# Fitting a minibinder to a cellobiose-specific IIA component

A histidine, able both to pack against a side chain and to hydrogen-bond, stands out among the methionines and polar residues on a mostly helical face of the target, the cellobiose-specific IIA component of a PTS system from Bacillota.

Target sequence: MLDLEQLNEISMQIILNAGDARAIIEEVIVCIEEGNFEEAEEKMSEAKKKISFAHSSQTKAIQGEAMGDKLPYSVLFAHAQDTLMVVMSELNTTRRLMKLFKKYDKR

Starting minibinder, 90 residues: SSARFDPSDEASQRWFRRIVASGVELLDAFGAPPVTEEEMERALRELVELAGGDVARASEYDLSVRELVIDEGLTLREAVEEVKRQVRAQ

The predicted pose of the binder on its target:
Amino acid sequence: MLDLEQLNEISMQIILNAGDARAIIEEVIVCIEEGNFEEAEEKMSEAKKKISFAHSSQTKAIQGEAMGDKLPYSVLFAHAQDTLMVVMSELNTTRRLMKLFKKYDKR
Amino acid sequence: SSARFDPSDEASQRWFRRIVASGVELLDAFGAPPVTEEEMERALRELVELAGGDVARASEYDLSVRELVIDEGLTLREAVEEVKRQVRAQ
């Protein structure tokens, strides 16, 4: 069962890793713009690793709700969940854009 | 210390729905083969059963399933079966 201090520590892990992924996604977009799709794929893989770690951290934090115990209210955890959601959406959008740009870049 | 999943309990159902939704979103974001909410629900239900109803253990199994799909390219069904095999071999 998590207390507030533990939840905030997990929240910081989520925020830091999601933030790292977001910065990498910006680099992926630049690579796509330049037509450097191999580099874009490598950076996309790096971003996915950061998001995967942040997502695992979030899942561990919410696992206790089945006991009927509520997680303590944490502004930081709320921010962390919002940040991860936004970054996951950015990853998905960027992946779809890369697929589209590759289609029109015939070599 | 270990929470047990109770299908008649609101907190258990809230946890279940959150894990299912996050799984569908995660796999879609990573470009894994498409899975429906119903498929993810079935998978999680099987993992809860494998865990004997222990939520913490089911969550660990769920994370393993997601890693197998994302990192090893297994389908959701293949990943669930692999986790079952690993657990039963212990």

All structures here are predicted, and every verdict on binding is computed from them rather than measured. Each candidate edits the binder and is compared with the running best, initially the starting design.

## 1. F30Y/L63R

Would predicted binding suffer if F30Y/L63R were made? No, it holds about steady, and the starting design remains the running best. The edits add a hydroxyl to a ring in helix 1 and a positive charge to helix 3. Neither this candidate nor the start can be placed reliably on the target, so there are no contacts to compare.

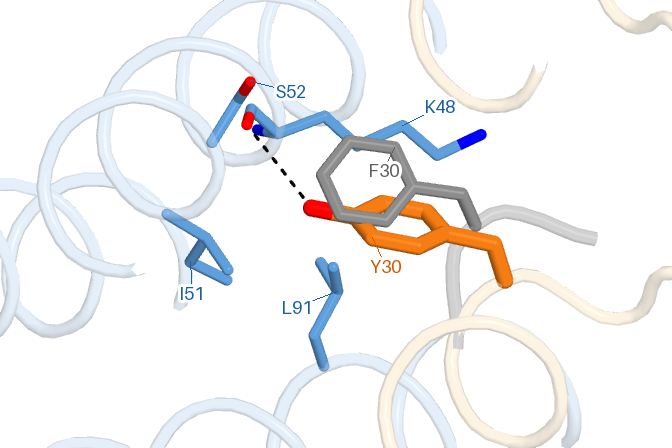
F30Y near target K48, I51, S52 and L91, with the old side chain gray, the new one orange and target residues blue. Dashes in these pictures mark polar contacts in a single prediction; some don't hold up in repeat predictions, and the text doesn't count them.

## 2. D28F/A29R

Would D28F/A29R strengthen the modelled grip? No, it weakens it, and the pair is dropped. Neighboring helix 1 residues become bulkier, one losing a negative charge and the other gaining a positive one. With the binder's placement uncertain, the cause stays open.

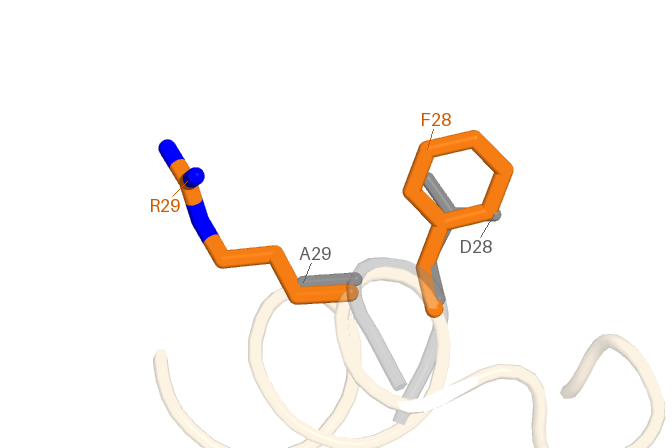
D28F/A29R, with the old binder laid onto the new pose and no target residue near enough to draw.

## 3. F30R/L63A

Does F30R/L63A reduce the binder's predicted hold? Yes, the hold is reduced, and neither edit stays. An aromatic ring becomes a charged chain and a leucine shrinks to alanine. Both edits remove hydrophobic surface, but no dependable pose links that loss to the target.

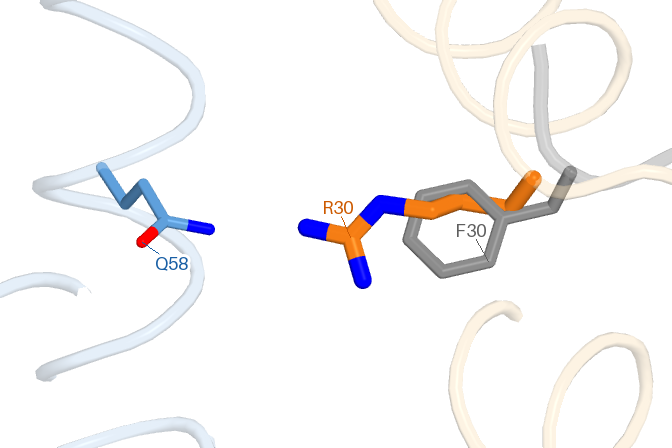
F30R near target Q58, with the old binder laid onto the new pose.

## 4. L26I/A56Q

If L26I/A56Q were made, would computed binding suffer? Yes, it would, so the start is retained. Isoleucine moves a branch closer to the backbone of helix 1, while glutamine adds a polar chain to helix 3. The complex is too uncertain to implicate either.

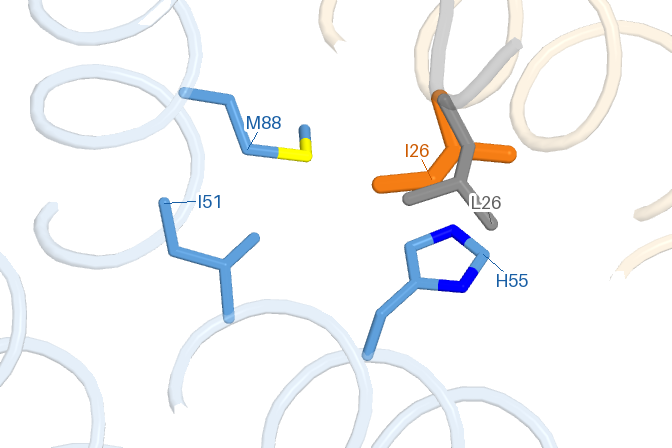
L26I beside target I51, H55 and M88.

## 5. E25W/F30R

Would E25W/F30R be expected to tighten the grip? No, the predicted grip weakens, and the candidate is set aside. Helix 1 trades an acid for a large ring and a ring for a base, again without a trustworthy pose. Both candidates containing F30R fare worse, though neither tests it alone.

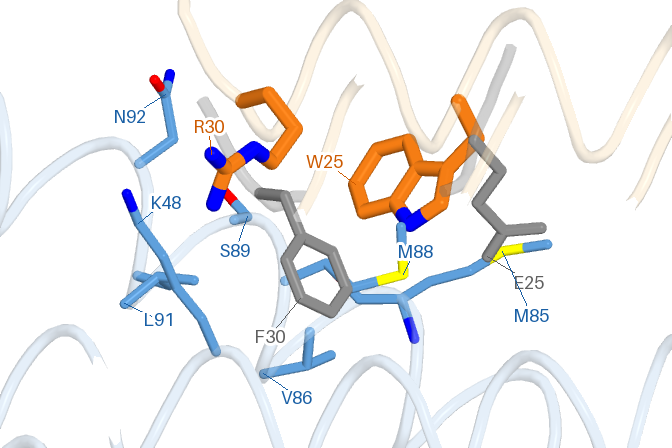
E25W/F30R near target K48, M85, M88 and N92, with the old binder overlaid on the new pose.

## 6. A3F

Does A3F loosen the modelled hold? Yes, it does, and A3 stays. The edit puts an aromatic ring in the loop near the binder's N-terminus. A small residue may suit this loop better, but there are no reliable contacts to show why.

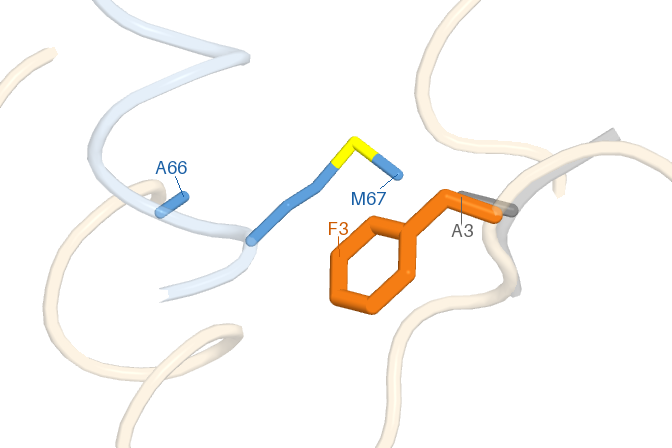
A3F near target A66 and M67, with the old binder overlaid on the new pose.

## 7. D9S/F30V

Would predicted binding suffer with D9S/F30V? No, it improves greatly, and this candidate becomes the running best. The binder now takes a well-defined position. In helix 1, V30 rests against target K48 and hydrogen-bonds to it through the binder's backbone, while loop residue S9 just grazes target A66.

Phenylalanine may have been too bulky to let the helix settle, which would fit the failure of the tyrosine and arginine candidates to improve. Removing the charge of D9 could also matter, so the credit belongs to the pair.

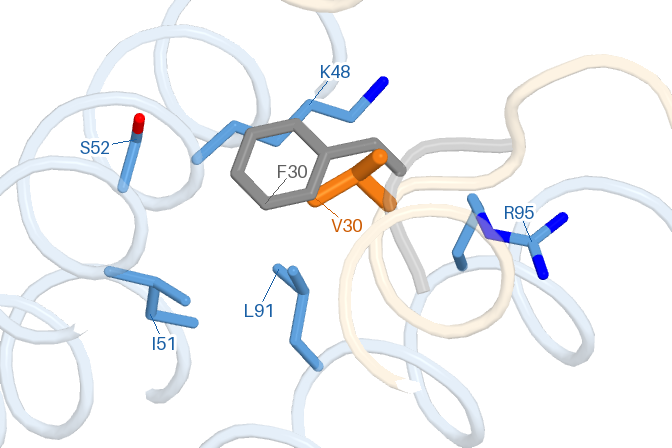
F30V among target K48, I51, S52, L91 and R95.

## 8. D62L

Would D62L strengthen the computed grip? Yes, by a wide margin, and it joins the running best. In helix 3, D62 has no consistent target contact, and L62 only brushes target T59. Binder R66, a turn away, gains a hydrogen bond to T59. The benefit may therefore be indirect: removing the acid could free the arginine, or avoid the cost of burying a charge beside the target.

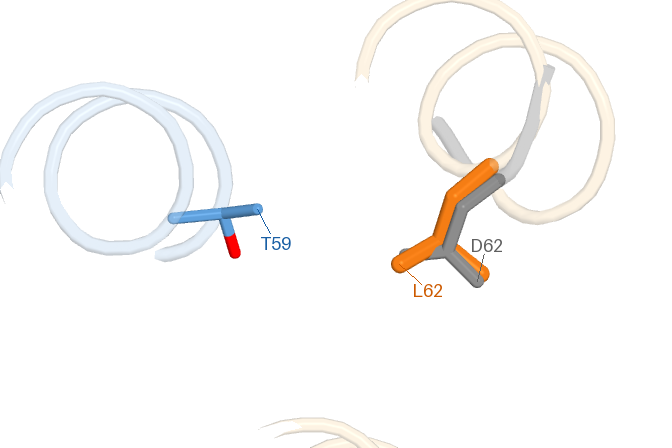
D62L beside target T59.

## 9. A11L/A29W

Does A11L/A29W reduce the predicted hold? Yes, severely, and the running best stands. Beforehand, binder A11 lightly touches the target from E65 to G68, while A29 lies against target M88 and makes a backbone hydrogen bond to R95. With both helix 1 alanines enlarged, the binder has no reliable placement. Crowding is plausible, though it could arise at either position.

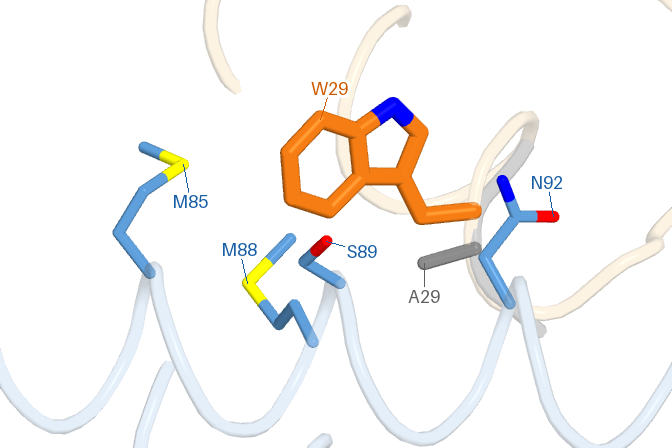
A29W near target M85, M88, S89 and N92.

## 10. S12I

If S12I were made, would modelled binding suffer? Yes, badly, so serine stays. S12 in helix 1 hydrogen-bonds to the backbone of target A66 through both its hydroxyl and its own backbone. Isoleucine only leans against A66, and binder V55 loses its packing with target Q63 and M67. The small polar residue seems to seat this end of the binder in a way hydrophobic contact cannot.

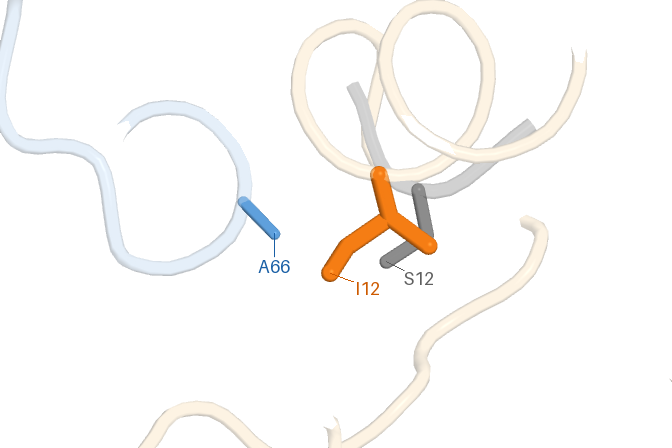
S12I beside target A66.

## 11. E25Y/V30Q

Would E25Y/V30Q strengthen the predicted grip? No, it weakens it sharply, and both helix 1 edits are discarded. Y25 keeps contact with target M88, reaches M85 and hydrogen-bonds to the backbone of S89. Q30 retains the contacts with target K48 and adds hydrogen bonds to its backbone and to S52. Binder S22 gains a hydrogen bond to target H55, while A29 loses its bond to target R95.

These changes are mostly gains and do not explain the drop. Burying polar groups may cost more than the new bonds repay.

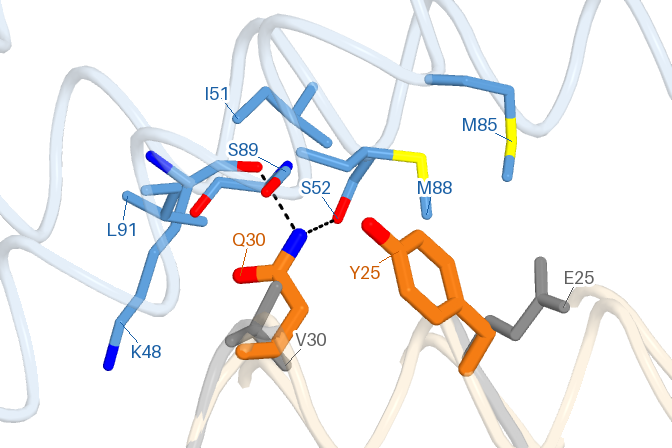
E25Y/V30Q among target K48, S52, M85, M88 and S89.

## 12. S59V

Does S59V lessen the computed hold? No, the hold becomes firmer, and the edit is carried into the running best. In helix 3, serine hydrogen-bonds to target Q63, whereas valine packs against it. Glutamine has a nonpolar stretch beneath its amide, and covering that may be worth more than a bond that water can also supply.

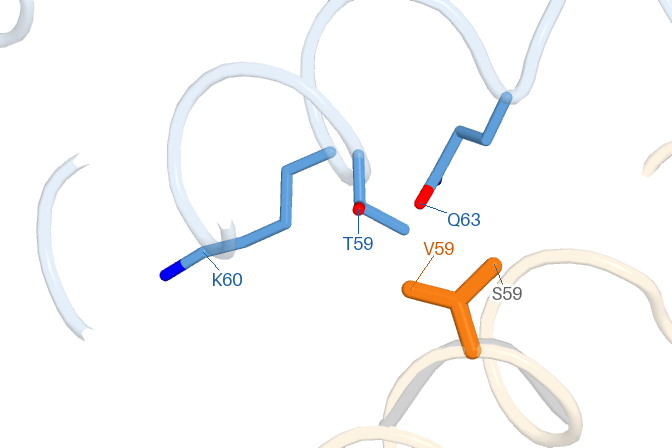
S59V near target T59, K60 and Q63.

## 13. A3W/V55W

Would binding be expected to suffer with A3W/V55W? Yes, the predicted loss is large, and neither edit is kept. Loop residue 3 touches target M67 as either alanine or tryptophan. In helix 3, V55 nestles against target Q63, A66 and M67, but W55 loses Q63. The large rings find no new partners and may hold the surfaces apart, although their effects cannot be separated.

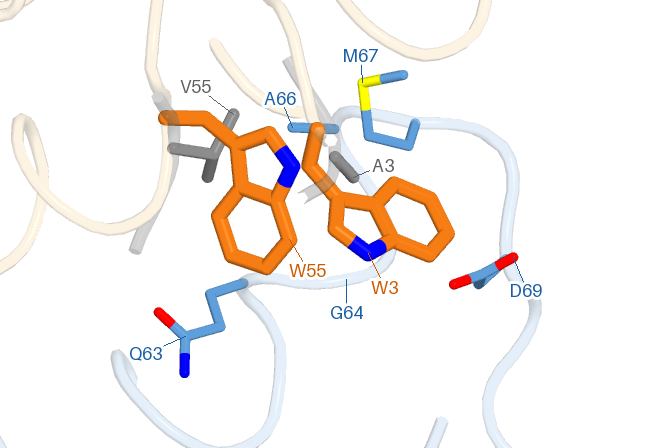
A3W/V55W around target Q63, A66 and M67.

## 14. S12M

Would S12M firm up the modelled grip? No, it weakens it, and S12 is retained. Methionine, like isoleucine, replaces hydrogen bonding to target A66 with simple packing. Binder W15 loses contact with target Q63, and binder V55 with Q63 and M67. Since a flexible chain and a branched one both fall short, this position probably needs serine's small size, its hydroxyl or both.

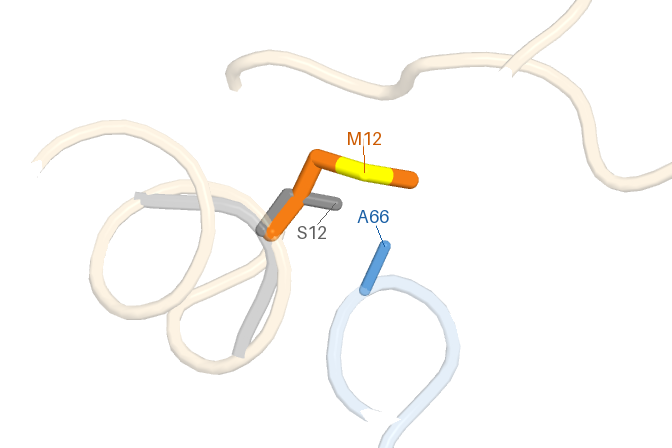
S12M beside target A66.

## 15. A29M

Does A29M reduce the predicted hold? No, the hold is about the same, and the running best keeps its alanine. M29 packs against target N92 as well as M88 but gives up the backbone hydrogen bond to R95. Along helix 1, E25 reaches target M85, V30 reaches target L91, and S22 bonds to target H55 through its side chain instead of its backbone. Binder D28 loses its hydrogen bond to N92 and its salt bridge with R96. Added packing appears to offset the lost polar contacts.

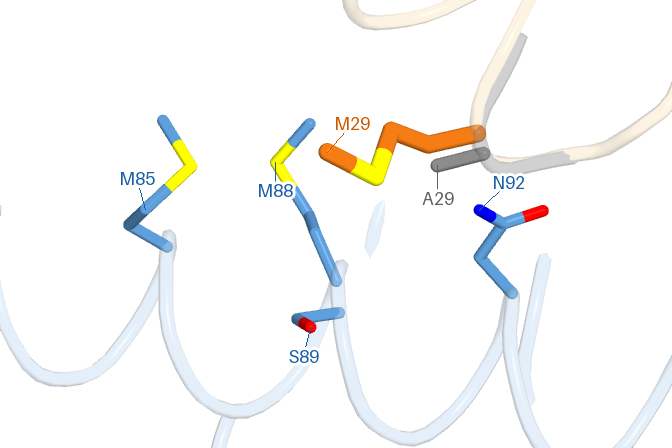
A29M near target M85, M88, S89 and N92.

## 16. W15I/A29V

If W15I/A29V were made, would computed binding suffer? Yes, heavily, and the pair is dropped. In helix 1, W15 spans target Q63, E65 and A66, while the smaller I15 misses Q63, as binder V55 now does too. V29 adds packing with target L91 and N92, and binder I19 gains target T59, but D28 loses its links to target N92 and R96.

Those D28 links also disappear with A29M at no net cost. That points toward the missing ring or valine's branching, without isolating either.

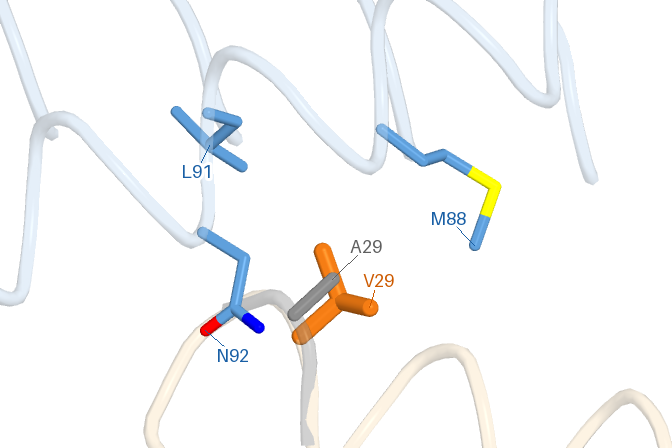
A29V beside target M88, L91 and N92.

## 17. L26E/L63N

Would L26E/L63N strengthen the predicted grip? No, it becomes far weaker, and both leucines stay. In helix 1, E26 still lies against target H55 and M88, but brings a charge to a spot that leucine covers with hydrocarbon. In helix 3, L63 covers target S56, T59 and K60, whereas N63 merely skims S56.

Binder R66 trades its hydrogen bonds to target H55 and T59 for the backbone of S52, binder V59 shifts from Q63 to T59, and S22 gains a bond to H55. Lost hydrophobic cover is a likely cause, with each edit's share unknown.

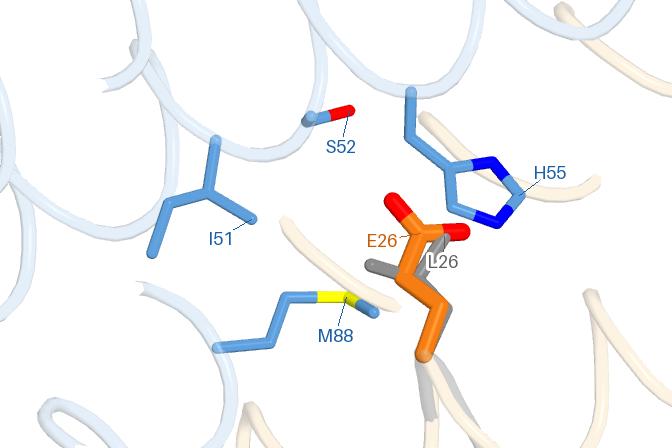
L26E among target I51, S52, H55 and M88.

## 18. R18G/L63M

Does R18G/L63M diminish the modelled hold? Yes, the hold is reduced, and the running best is unchanged. R18 in helix 1 lies along target I62, forms a salt bridge with E65 and hydrogen-bonds to Q81. Glycine keeps none of this, and binder W15 also loses E65. In helix 3, M63 retains target S56 and T59 but not K60. Losing the arginine is a plausible cause, especially as glycine tends to destabilize helices, but L63M may contribute.

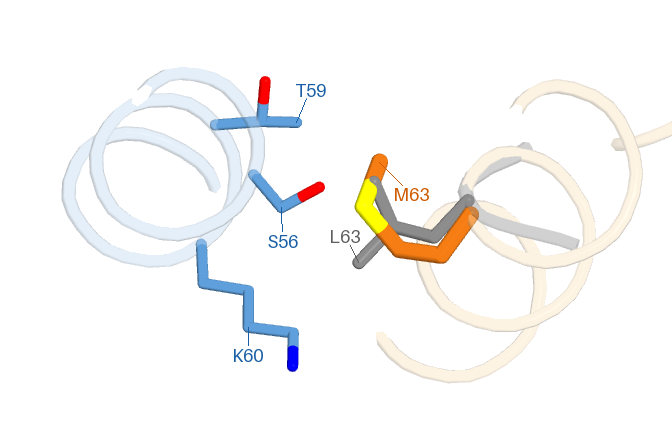
L63M near target S56, T59 and K60.

## Which design ranks highest?

Candidate 12, carrying D9S/F30V/S59V/D62L, is the overall best. It has a confidently modelled interface and is predicted to bind far better than the start.

Final sequence: SSARFDPSSEASQRWFRRIVASGVELLDAVGAPPVTEEEMERALRELVELAGGDVARAVEYLLSVRELVIDEGLTLREAVEEVKRQVRAQ

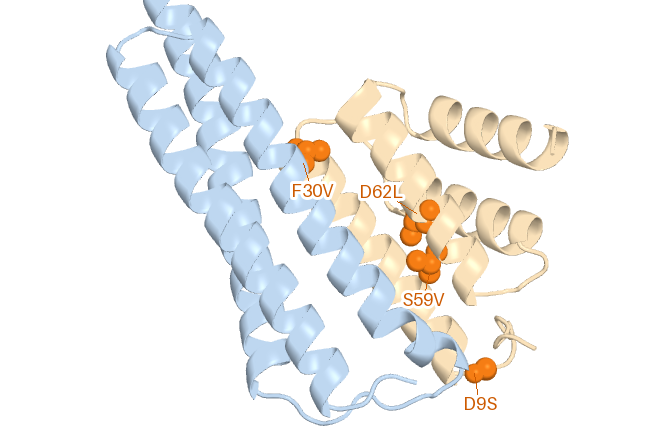
The final complex, with the target pale blue, the binder pale orange and the side chains that differ from the start as orange spheres.

## What does this target want from a binder?

The predictions favor a close fit along binder helices 1 and 3. On helix 1, that means small, polar S12 against the backbone of target A66, a broad ring at W15 over target Q63, E65 and A66, and a long positive chain at R18 toward E65. Further along, hydrophobic L26 covers target H55 and M88, and compact V30 meets target K48. Binder position 29 takes alanine or flexible methionine about equally well.

On helix 3, the predictions favor modest nonpolar side chains: V55 and V59 against target Q63, L63 across target S56, T59 and K60, and leucine rather than an acid at position 62, near where R66 bonds to target H55 and T59.

Single edits support the preferences at binder positions 12, 59 and 62, and argue against large hydrophobic residues at 12. Mostly through paired edits, and so less certainly, the predictions also disfavor bulky rings at 3, 29, 30 and 55, polar replacements for L26, V30 and L63, and trimming W15 or R18. Extra contacts alone do not promise better predicted binding.